Charged side chains give up favorable contacts with water when a binder covers them, while nonpolar ones generally benefit from being covered. A site that mixes the two therefore poses a problem of placement. The target here, a stress responsive alpha-beta barrel domain-containing protein from Vandammella animalimorsus, offered such a mixture on a mostly helical surface, and the binder was a nanobody. Nothing that follows was measured: every structure and every effect on binding is a prediction.

Target sequence: MQLHIVLMAFHATPSDELQQHIDTAFRRMPALCEGLLRYELVKNHSSTSAQYSHALLSVFASPGHLSAYRVSPEHDALMQLLKPHVREIVVLDTPWPASLSTLPA

Starting nanobody: QVQLVESGGGLVQAGDSLRLSCAASGRDFSTYDMGWFRQAPGKERERVASIDYNGRYTDYADSVKGRFTISRDNAKRTLYLQMNTLKPEDTAVYYCAAANPLGDFYWGQGTQVTVSS

Predicted starting complex, target first:
């Protein structure tokens, strides 16, 4: 499995209407992309990195599925929606750590 | 900016082989994930195969697994699709695509593949 994490800084705080469009666009992606096991847009609650107000937390079945996702028209459409609003992104891609297979309840 | 030009399409018989090429102009070819897509008349464009920036990882649509092979040569800035055991349902315009981690995405203009029975 492959972890794909994207921190996003917006030019300005998204309006409620824009936030809803963004949430809907992200929510639709798992049905459109093969091997997309987890795909969550979350808010950053850290005080020391508040400029990165949002993050994508995602898990792909394999690095090949992540690569196919990046070159997909569906991903391009998502990036075109975000591009006018997002100032900066930071990407972390890493193999799924075996130590994260079980978490305490 | 990157430009993508496909070649190698044509008319072939069922069971034949064909090799498509996609030549990329521009810098940083080795940073792009790439793929082949196809579109038959009246149908939506569908993914055929994809390959990561350094050729380590590939993925294939179920309909072409075992028959088609995607590969790339970063020194020649070229993406390939080897198509074996062609079927009439493989008839389509084939498109090359490239995307980088920054969200830039490019299509080629397409090459026609026609497979007659």
């Amino acid at each position: 499995m492959q972890l794909h994490i994207v921190l996003m800084a917006f030019h300005a705080t998204p309006s409620d209407e824009l936030q809803q469009h963004i949430d809907t666009a992200f929510r639709r992606m798992p049905a459109l992309c093969e091997g997309l096991l987890r795909y969550e847009l979350v808010k950053n609650h850290s005080s020391t990195s508040a400029q990165y107000s949002h993050a994508l937390l995602s898990v792909f079945a394999s690095p090949g599925h992540l690569s196919a996702y990046r070159v997909s028209p569906e991903h391009d459409a998502l990036m075109q929606l975000l591009k006018p609003h997002v100032r900066e992104i930071v990407v972390l891609d890493t193999p799924w750590p075996a130590s994260l297979s079980t978490l305490p309840a | 900016q990157v430009q993508l030009v496909e070649s190698g399409g044509g008319l072939v018989q069922a069971g034949d082989s064909l090799r498509l090429s996609c030549a990329a102009s521009g810098r940083d070819f080795s940073t792009y994930d790439m793929g082949w897509f196809r579109q038959a008349p009246g149908k939506e464009r569908e993914r055929v195969a994809s390959i990561d920036y350094n050729g380590r990882y590939t993925d294939y649509a179920d309909s072409v697994k075992g028959r088609f092979t995607i590969s790339r040569d970063n020194a020649k800035r070229t993406l390939y699709l080897q198509m074996n055991t062609l079927k009439p349902e493989d008839t389509a315009v084939y498109y090359c695509a490239a995307a980088n981690p920054l969200g830039d995405f490019y299509w080629g203009q397409g090459t026609q593949v026609t497979v007659s029975s």

Residues are numbered sequentially along each chain, not by an antibody convention. At the start, the nanobody's Asp33 paired with the target's Arg70, while its Phe37, Ala99, Phe105 and Trp107 gathered around the target's Val71 to Pro73. Each mutant was made from, and compared with, the best design so far, called the working design.

The first mutant, G103A in CDR3, was predicted to diminish binding. Glycine had only grazed the target's Asp76, Met79, Gln80 and Lys83, whereas alanine rested against Met79. That added contact does not explain the decline, though the loop may have needed glycine's backbone freedom.

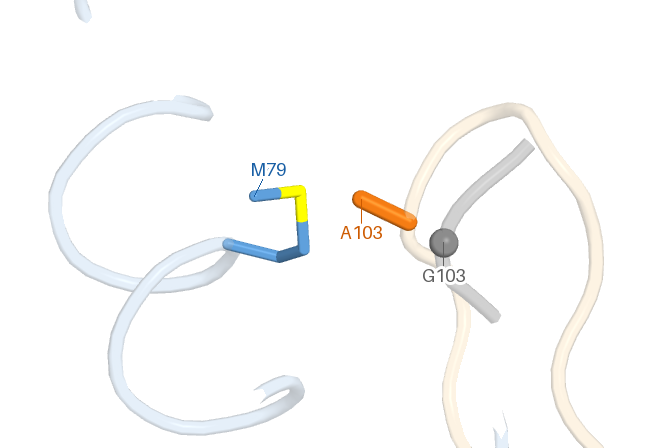
G103A beside the target's Met79, with the old side chain in gray, the new one in orange and target residues in blue. Only one of the repeated predictions is pictured each time, with dashes for its possible hydrogen bonds; the discussion ignores those that don't recur across predictions.

With D33A/D52Y, predicted binding was far weaker, and no reliable bound arrangement emerged. In CDR1, Asp33 had supplied a hydrogen bond to the target's Ser67 and the salt bridge to Arg70, neither of which an alanine side chain can make. In CDR2, Asp52 had merely brushed Ser67. Lost polar bonds are a plausible cause, but the bulky tyrosine could also have contributed.

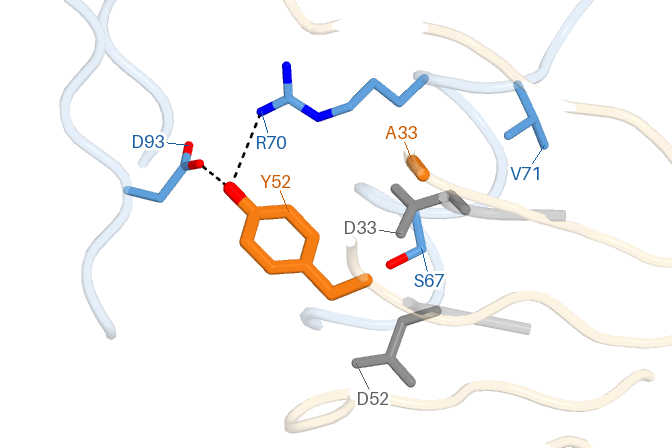
D33A/D52Y with the target's Ser67, Arg70, Val71 and Asp93.

F105R was expected to hurt badly. The CDR3 phenylalanine had lain against the target's Val71, Ser72 and Asp76, and with arginine the complex could not be modelled with confidence. A flexible, charged chain was apparently a poor replacement for the ring, even with an aspartate nearby.

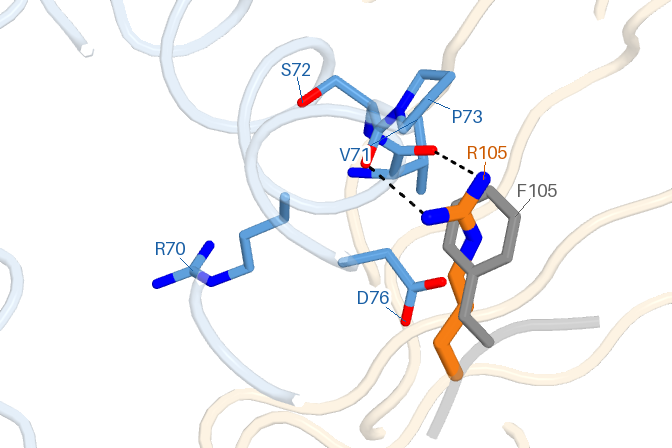
F105R with the target's Arg70, Val71, Ser72, Pro73 and Asp76.

For G35V/F105H, the predicted effect was strongly negative, again without a dependable pose. Valine added bulk where CDR1's Gly35 had just reached the target's Val71, and histidine put a smaller, more polar ring in place of Phe105. Either could have disturbed the fit around Val71.

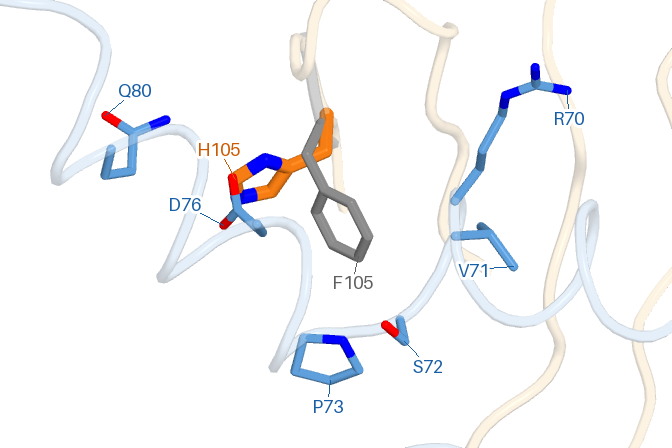
F105H, laid onto the earlier design's pose, with the target's Arg70, Val71, Ser72, Pro73, Asp76 and Gln80.

D59Y, in CDR2, was predicted to boost binding. Aspartate had put a negative charge close to the target's Glu34. Tyrosine removed that repulsion, hydrogen-bonded to the glutamate and settled against Glu34, His65 and Ala68. This mutant became the working design.

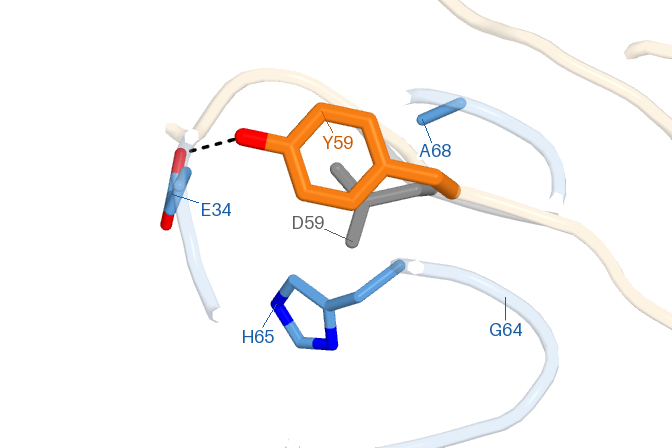
D59Y with the target's Glu34, Gly64, His65 and Ala68.

P101D was expected to help and was carried forward with Tyr59. The CDR3 proline had scarcely reached the target's Ile89. Aspartate lay against Arg70 and Val91 and formed a salt bridge with Arg70, while the nanobody's neighboring Leu102 came to rest on Ile89. These gains seemingly outweighed the nearby negative charge of the target's Asp93 and the loss of a salt bridge from the nanobody's Asp104 to the target's Lys83.

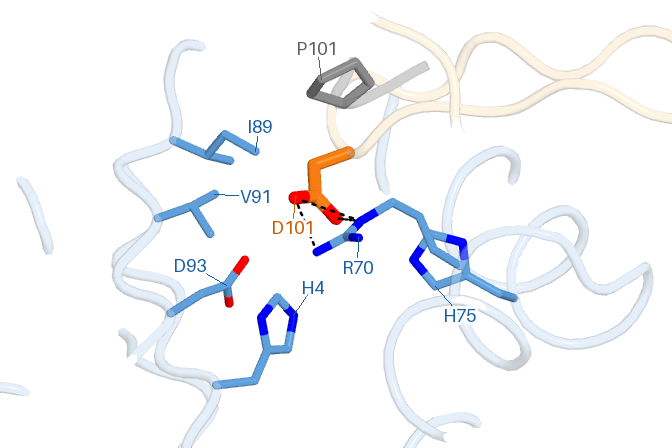
P101D with the target's His4, Arg70, His75, Ile89, Val91 and Asp93.

Predicted binding was weaker with D33E. Glutamate kept the hydrogen bond to the target's Ser67 and touched Arg70 and Val71, but no longer made the salt bridge. The nanobody's Phe37, Asp101 and Leu102 also lost contacts. One extra methylene probably misplaced the carboxylate, so having the same charge was not enough.

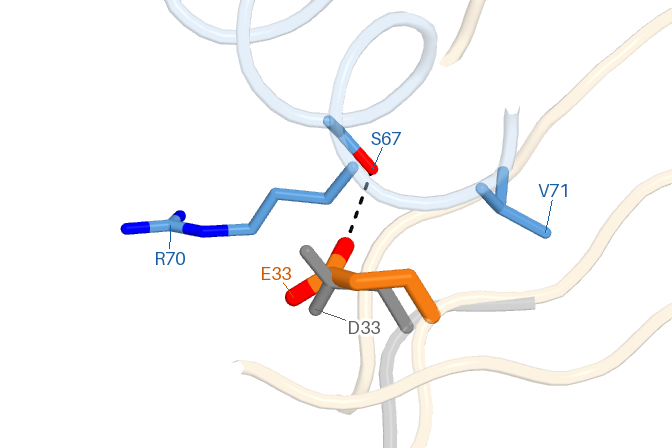
D33E with the target's Ser67, Arg70 and Val71.

N100W was predicted to diminish binding. The CDR3 asparagine had skimmed the target's Arg70 and His75, and the much larger tryptophan only skimmed His75. Elsewhere, the nanobody gained a backbone hydrogen bond to the target's Ser67 and recovered the Lys83 salt bridge, so the contacts leave this result unexplained.

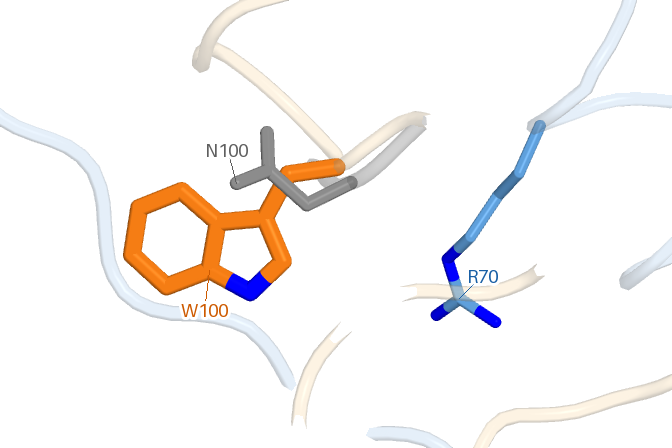
N100W with the target's Arg70.

Y59F left predicted binding about the same, and tyrosine stayed. Phenylalanine could not hydrogen-bond to the target's Glu34, but it still covered Glu34, His65 and Ala68. The earlier gain at this position therefore probably came from the ring and the removal of a negative charge, with little owed to the hydroxyl.

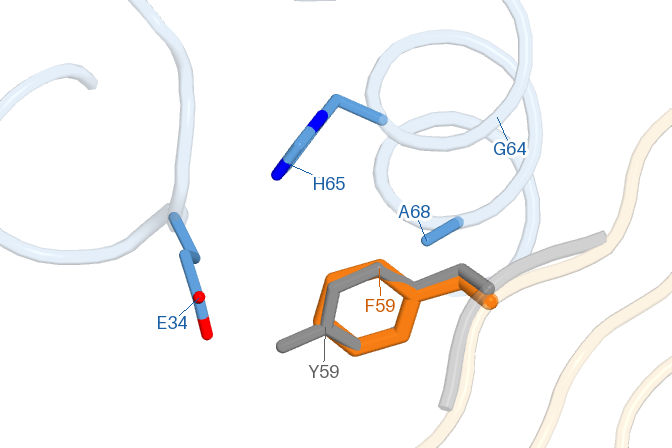
Y59F with the target's Glu34, Gly64, His65 and Ala68.

The predicted effect of F105W was negative. Tryptophan retained phenylalanine's contacts and extended to the target's Pro73, but the nanobody's Trp107 lost its hold on that proline, and its Arg47 lost a hydrogen bond to the target's Val71 backbone. The larger ring appeared to gain ground at its neighbors' expense.

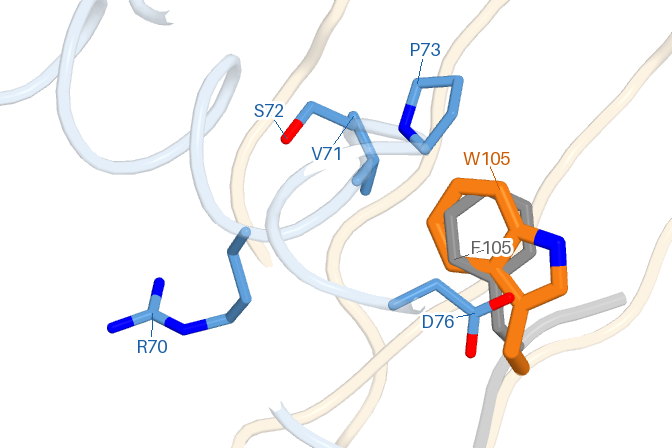
F105W with the target's Arg70, Val71, Ser72, Pro73 and Asp76.

T58D/Y59W made no appreciable difference to predicted binding and was not kept. Residue 58 remained at the fringe of the target's Gly64. Tryptophan preserved tyrosine's contacts, including a hydrogen bond to Glu34, and reached Gly64 too. The nanobody's Arg47 traded backbone hydrogen bonds for a salt bridge with the target's Glu74. Position 59 seemed to accept aromatic rings of different sizes.

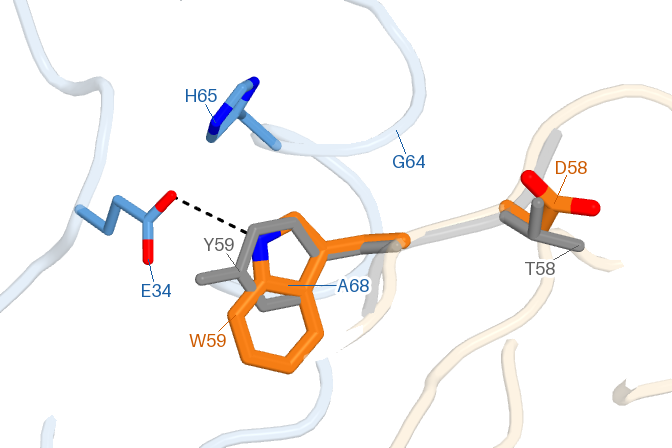
T58D/Y59W with the target's Glu34, Gly64, His65 and Ala68.

F105L was expected to hurt. Leucine still met the target's Val71 and Asp76 but missed Ser72, and the nanobody's Asp101 no longer sat snugly against Arg70 and Val91. Hydrophobicity alone apparently could not replace the shape of the phenyl ring.

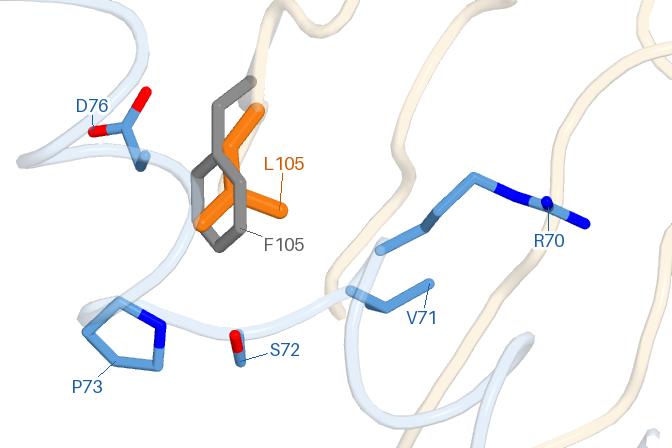
F105L with the target's Arg70, Val71, Ser72, Pro73 and Asp76.

With L102R, predicted binding was essentially unchanged, so leucine remained. Arginine leaned on the target's Ile89 as leucine had and added a hydrogen bond to its backbone, while the nanobody's Asp101 lost its salt bridge to Arg70. The gain and loss may have cancelled.

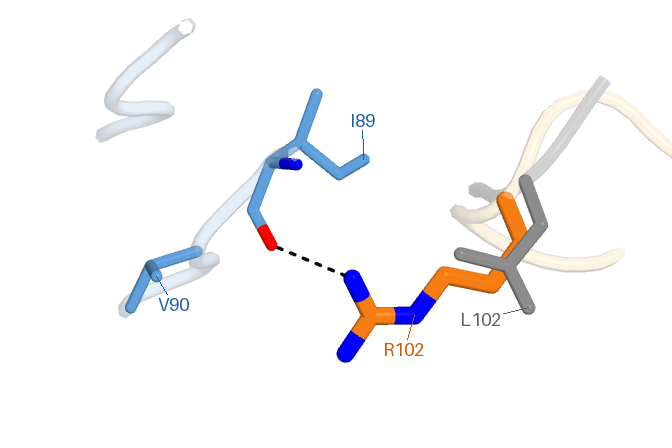
L102R with the target's Ile89 and Val90.

Y57W/D101A was predicted to diminish binding. In CDR2, tryptophan sat on the target's Pro63 just as tyrosine had. Alanine gave up the Arg70 salt bridge and made only glancing contact with Arg70, Ile89 and Val91. That makes D101A the likelier cause, although neither substitution was tried alone.

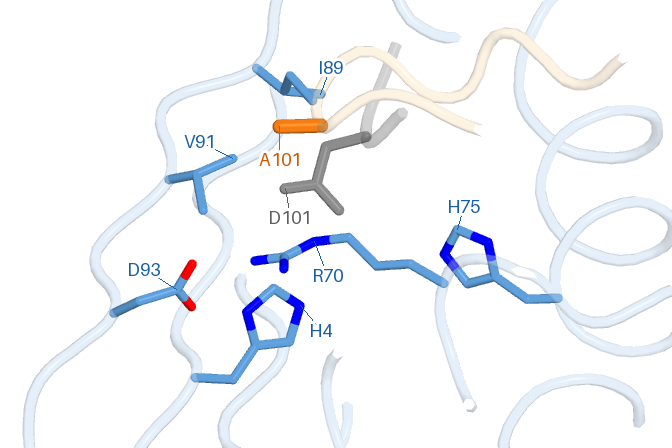
D101A with the target's His4, Arg70, His75, Ile89, Val91 and Asp93.

Predicted binding was much weaker with F105S. Serine kept the contact with the target's Asp76 but left Val71 and Ser72. The nanobody's Arg47 also lost its hydrogen bond to Val71, and its Asp101 lost the Arg70 salt bridge. Together with the other replacements, this suggested that phenylalanine's particular size and nonpolar face supported the surrounding interface.

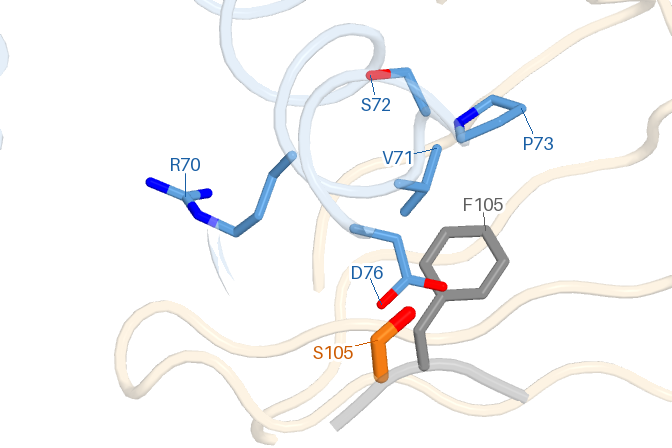
F105S with the target's Arg70, Val71, Ser72, Pro73 and Asp76.

N100G/D101E was expected to hurt severely. Glycine made no consistent contact, and glutamate left the target's Arg70 and Val91, barely reaching Ile89. Even the nanobody's Tyr59, over in CDR2, slipped off Glu34 and His65. A looser backbone, a longer acid or both may have shifted the pose.

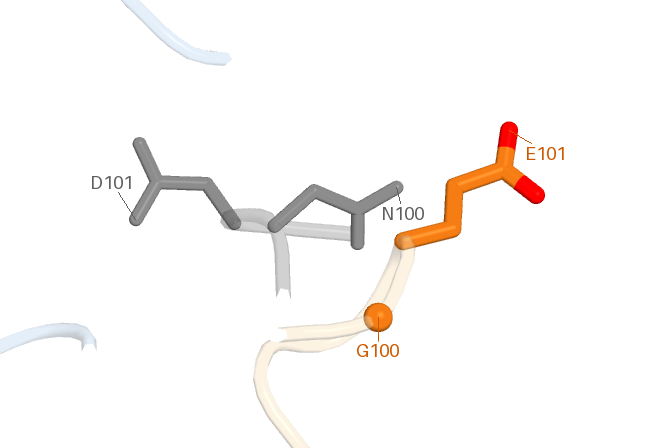
N100G/D101E, with the old binder laid onto the new pose and no target residue close enough to be drawn.

For T31R/Y57H, the predicted effect was positive, and both substitutions joined the working design. Neither threonine nor arginine at CDR1 position 31 touched the target consistently, and histidine rested on the target's Pro63 as tyrosine had. The contacts do not account for the gain, and neither substitution can take the credit alone.

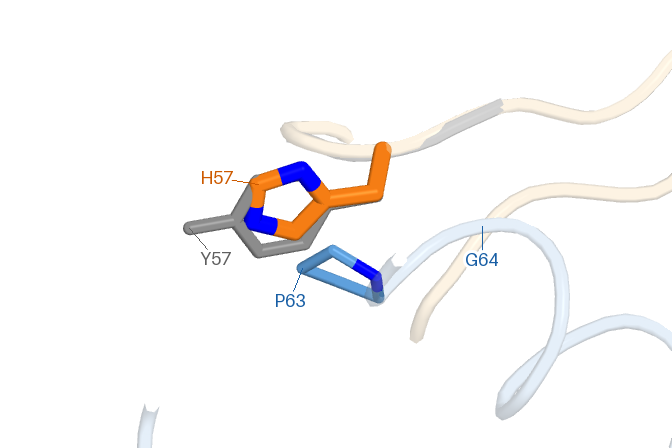
Y57H with the target's Pro63 and Gly64.

I51V had no clear predicted effect and was not adopted. The backbone of Ile51 in CDR2 had hydrogen-bonded to the target's Ser67, whereas valine only brushed that residue, which suggests the bond contributed little.

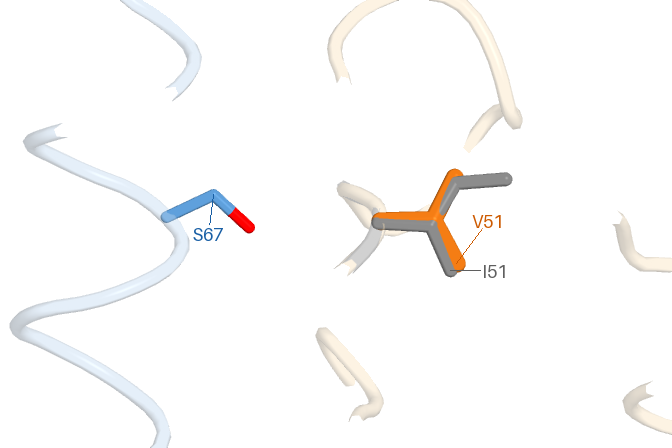
I51V with the target's Ser67.

The best design overall carried T31R/Y57H/D59Y/P101D. Its interface was modelled with confidence, and its predicted binding was far stronger than that of the starting nanobody.

Final sequence: QVQLVESGGGLVQAGDSLRLSCAASGRDFSRYDMGWFRQAPGKERERVASIDYNGRHTYYADSVKGRFTISRDNAKRTLYLQMNTLKPEDTAVYYCAAANDLGDFYWGQGTQVTVSS

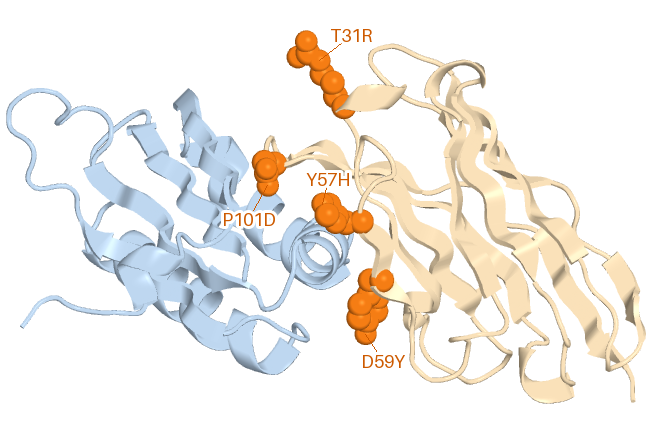
The whole final complex, with the target in pale blue, the nanobody in pale orange and side chains that differ from the start as orange spheres.

For this target, the predictions favor phenylalanine at nanobody position 105, against the target's Val71, Ser72 and Asp76, with the framework's Phe37 and Trp107 covering the adjacent Pro73. They favor short acids at nanobody positions 33 and 101, both paired with the target's Arg70, and an uncharged aromatic ring at 59, against the target's Glu34, His65 and Ala68. Position 102 accepted leucine or arginine against the target's Ile89, and histidine at 57 was enough to cover Pro63.

The predictions argue against an acid at nanobody position 59, a longer acid at 33 and probably at 101, and larger, smaller or charged replacements for Phe105. They also discourage extra bulk at 100 or 103, where added size came with weaker predicted binding.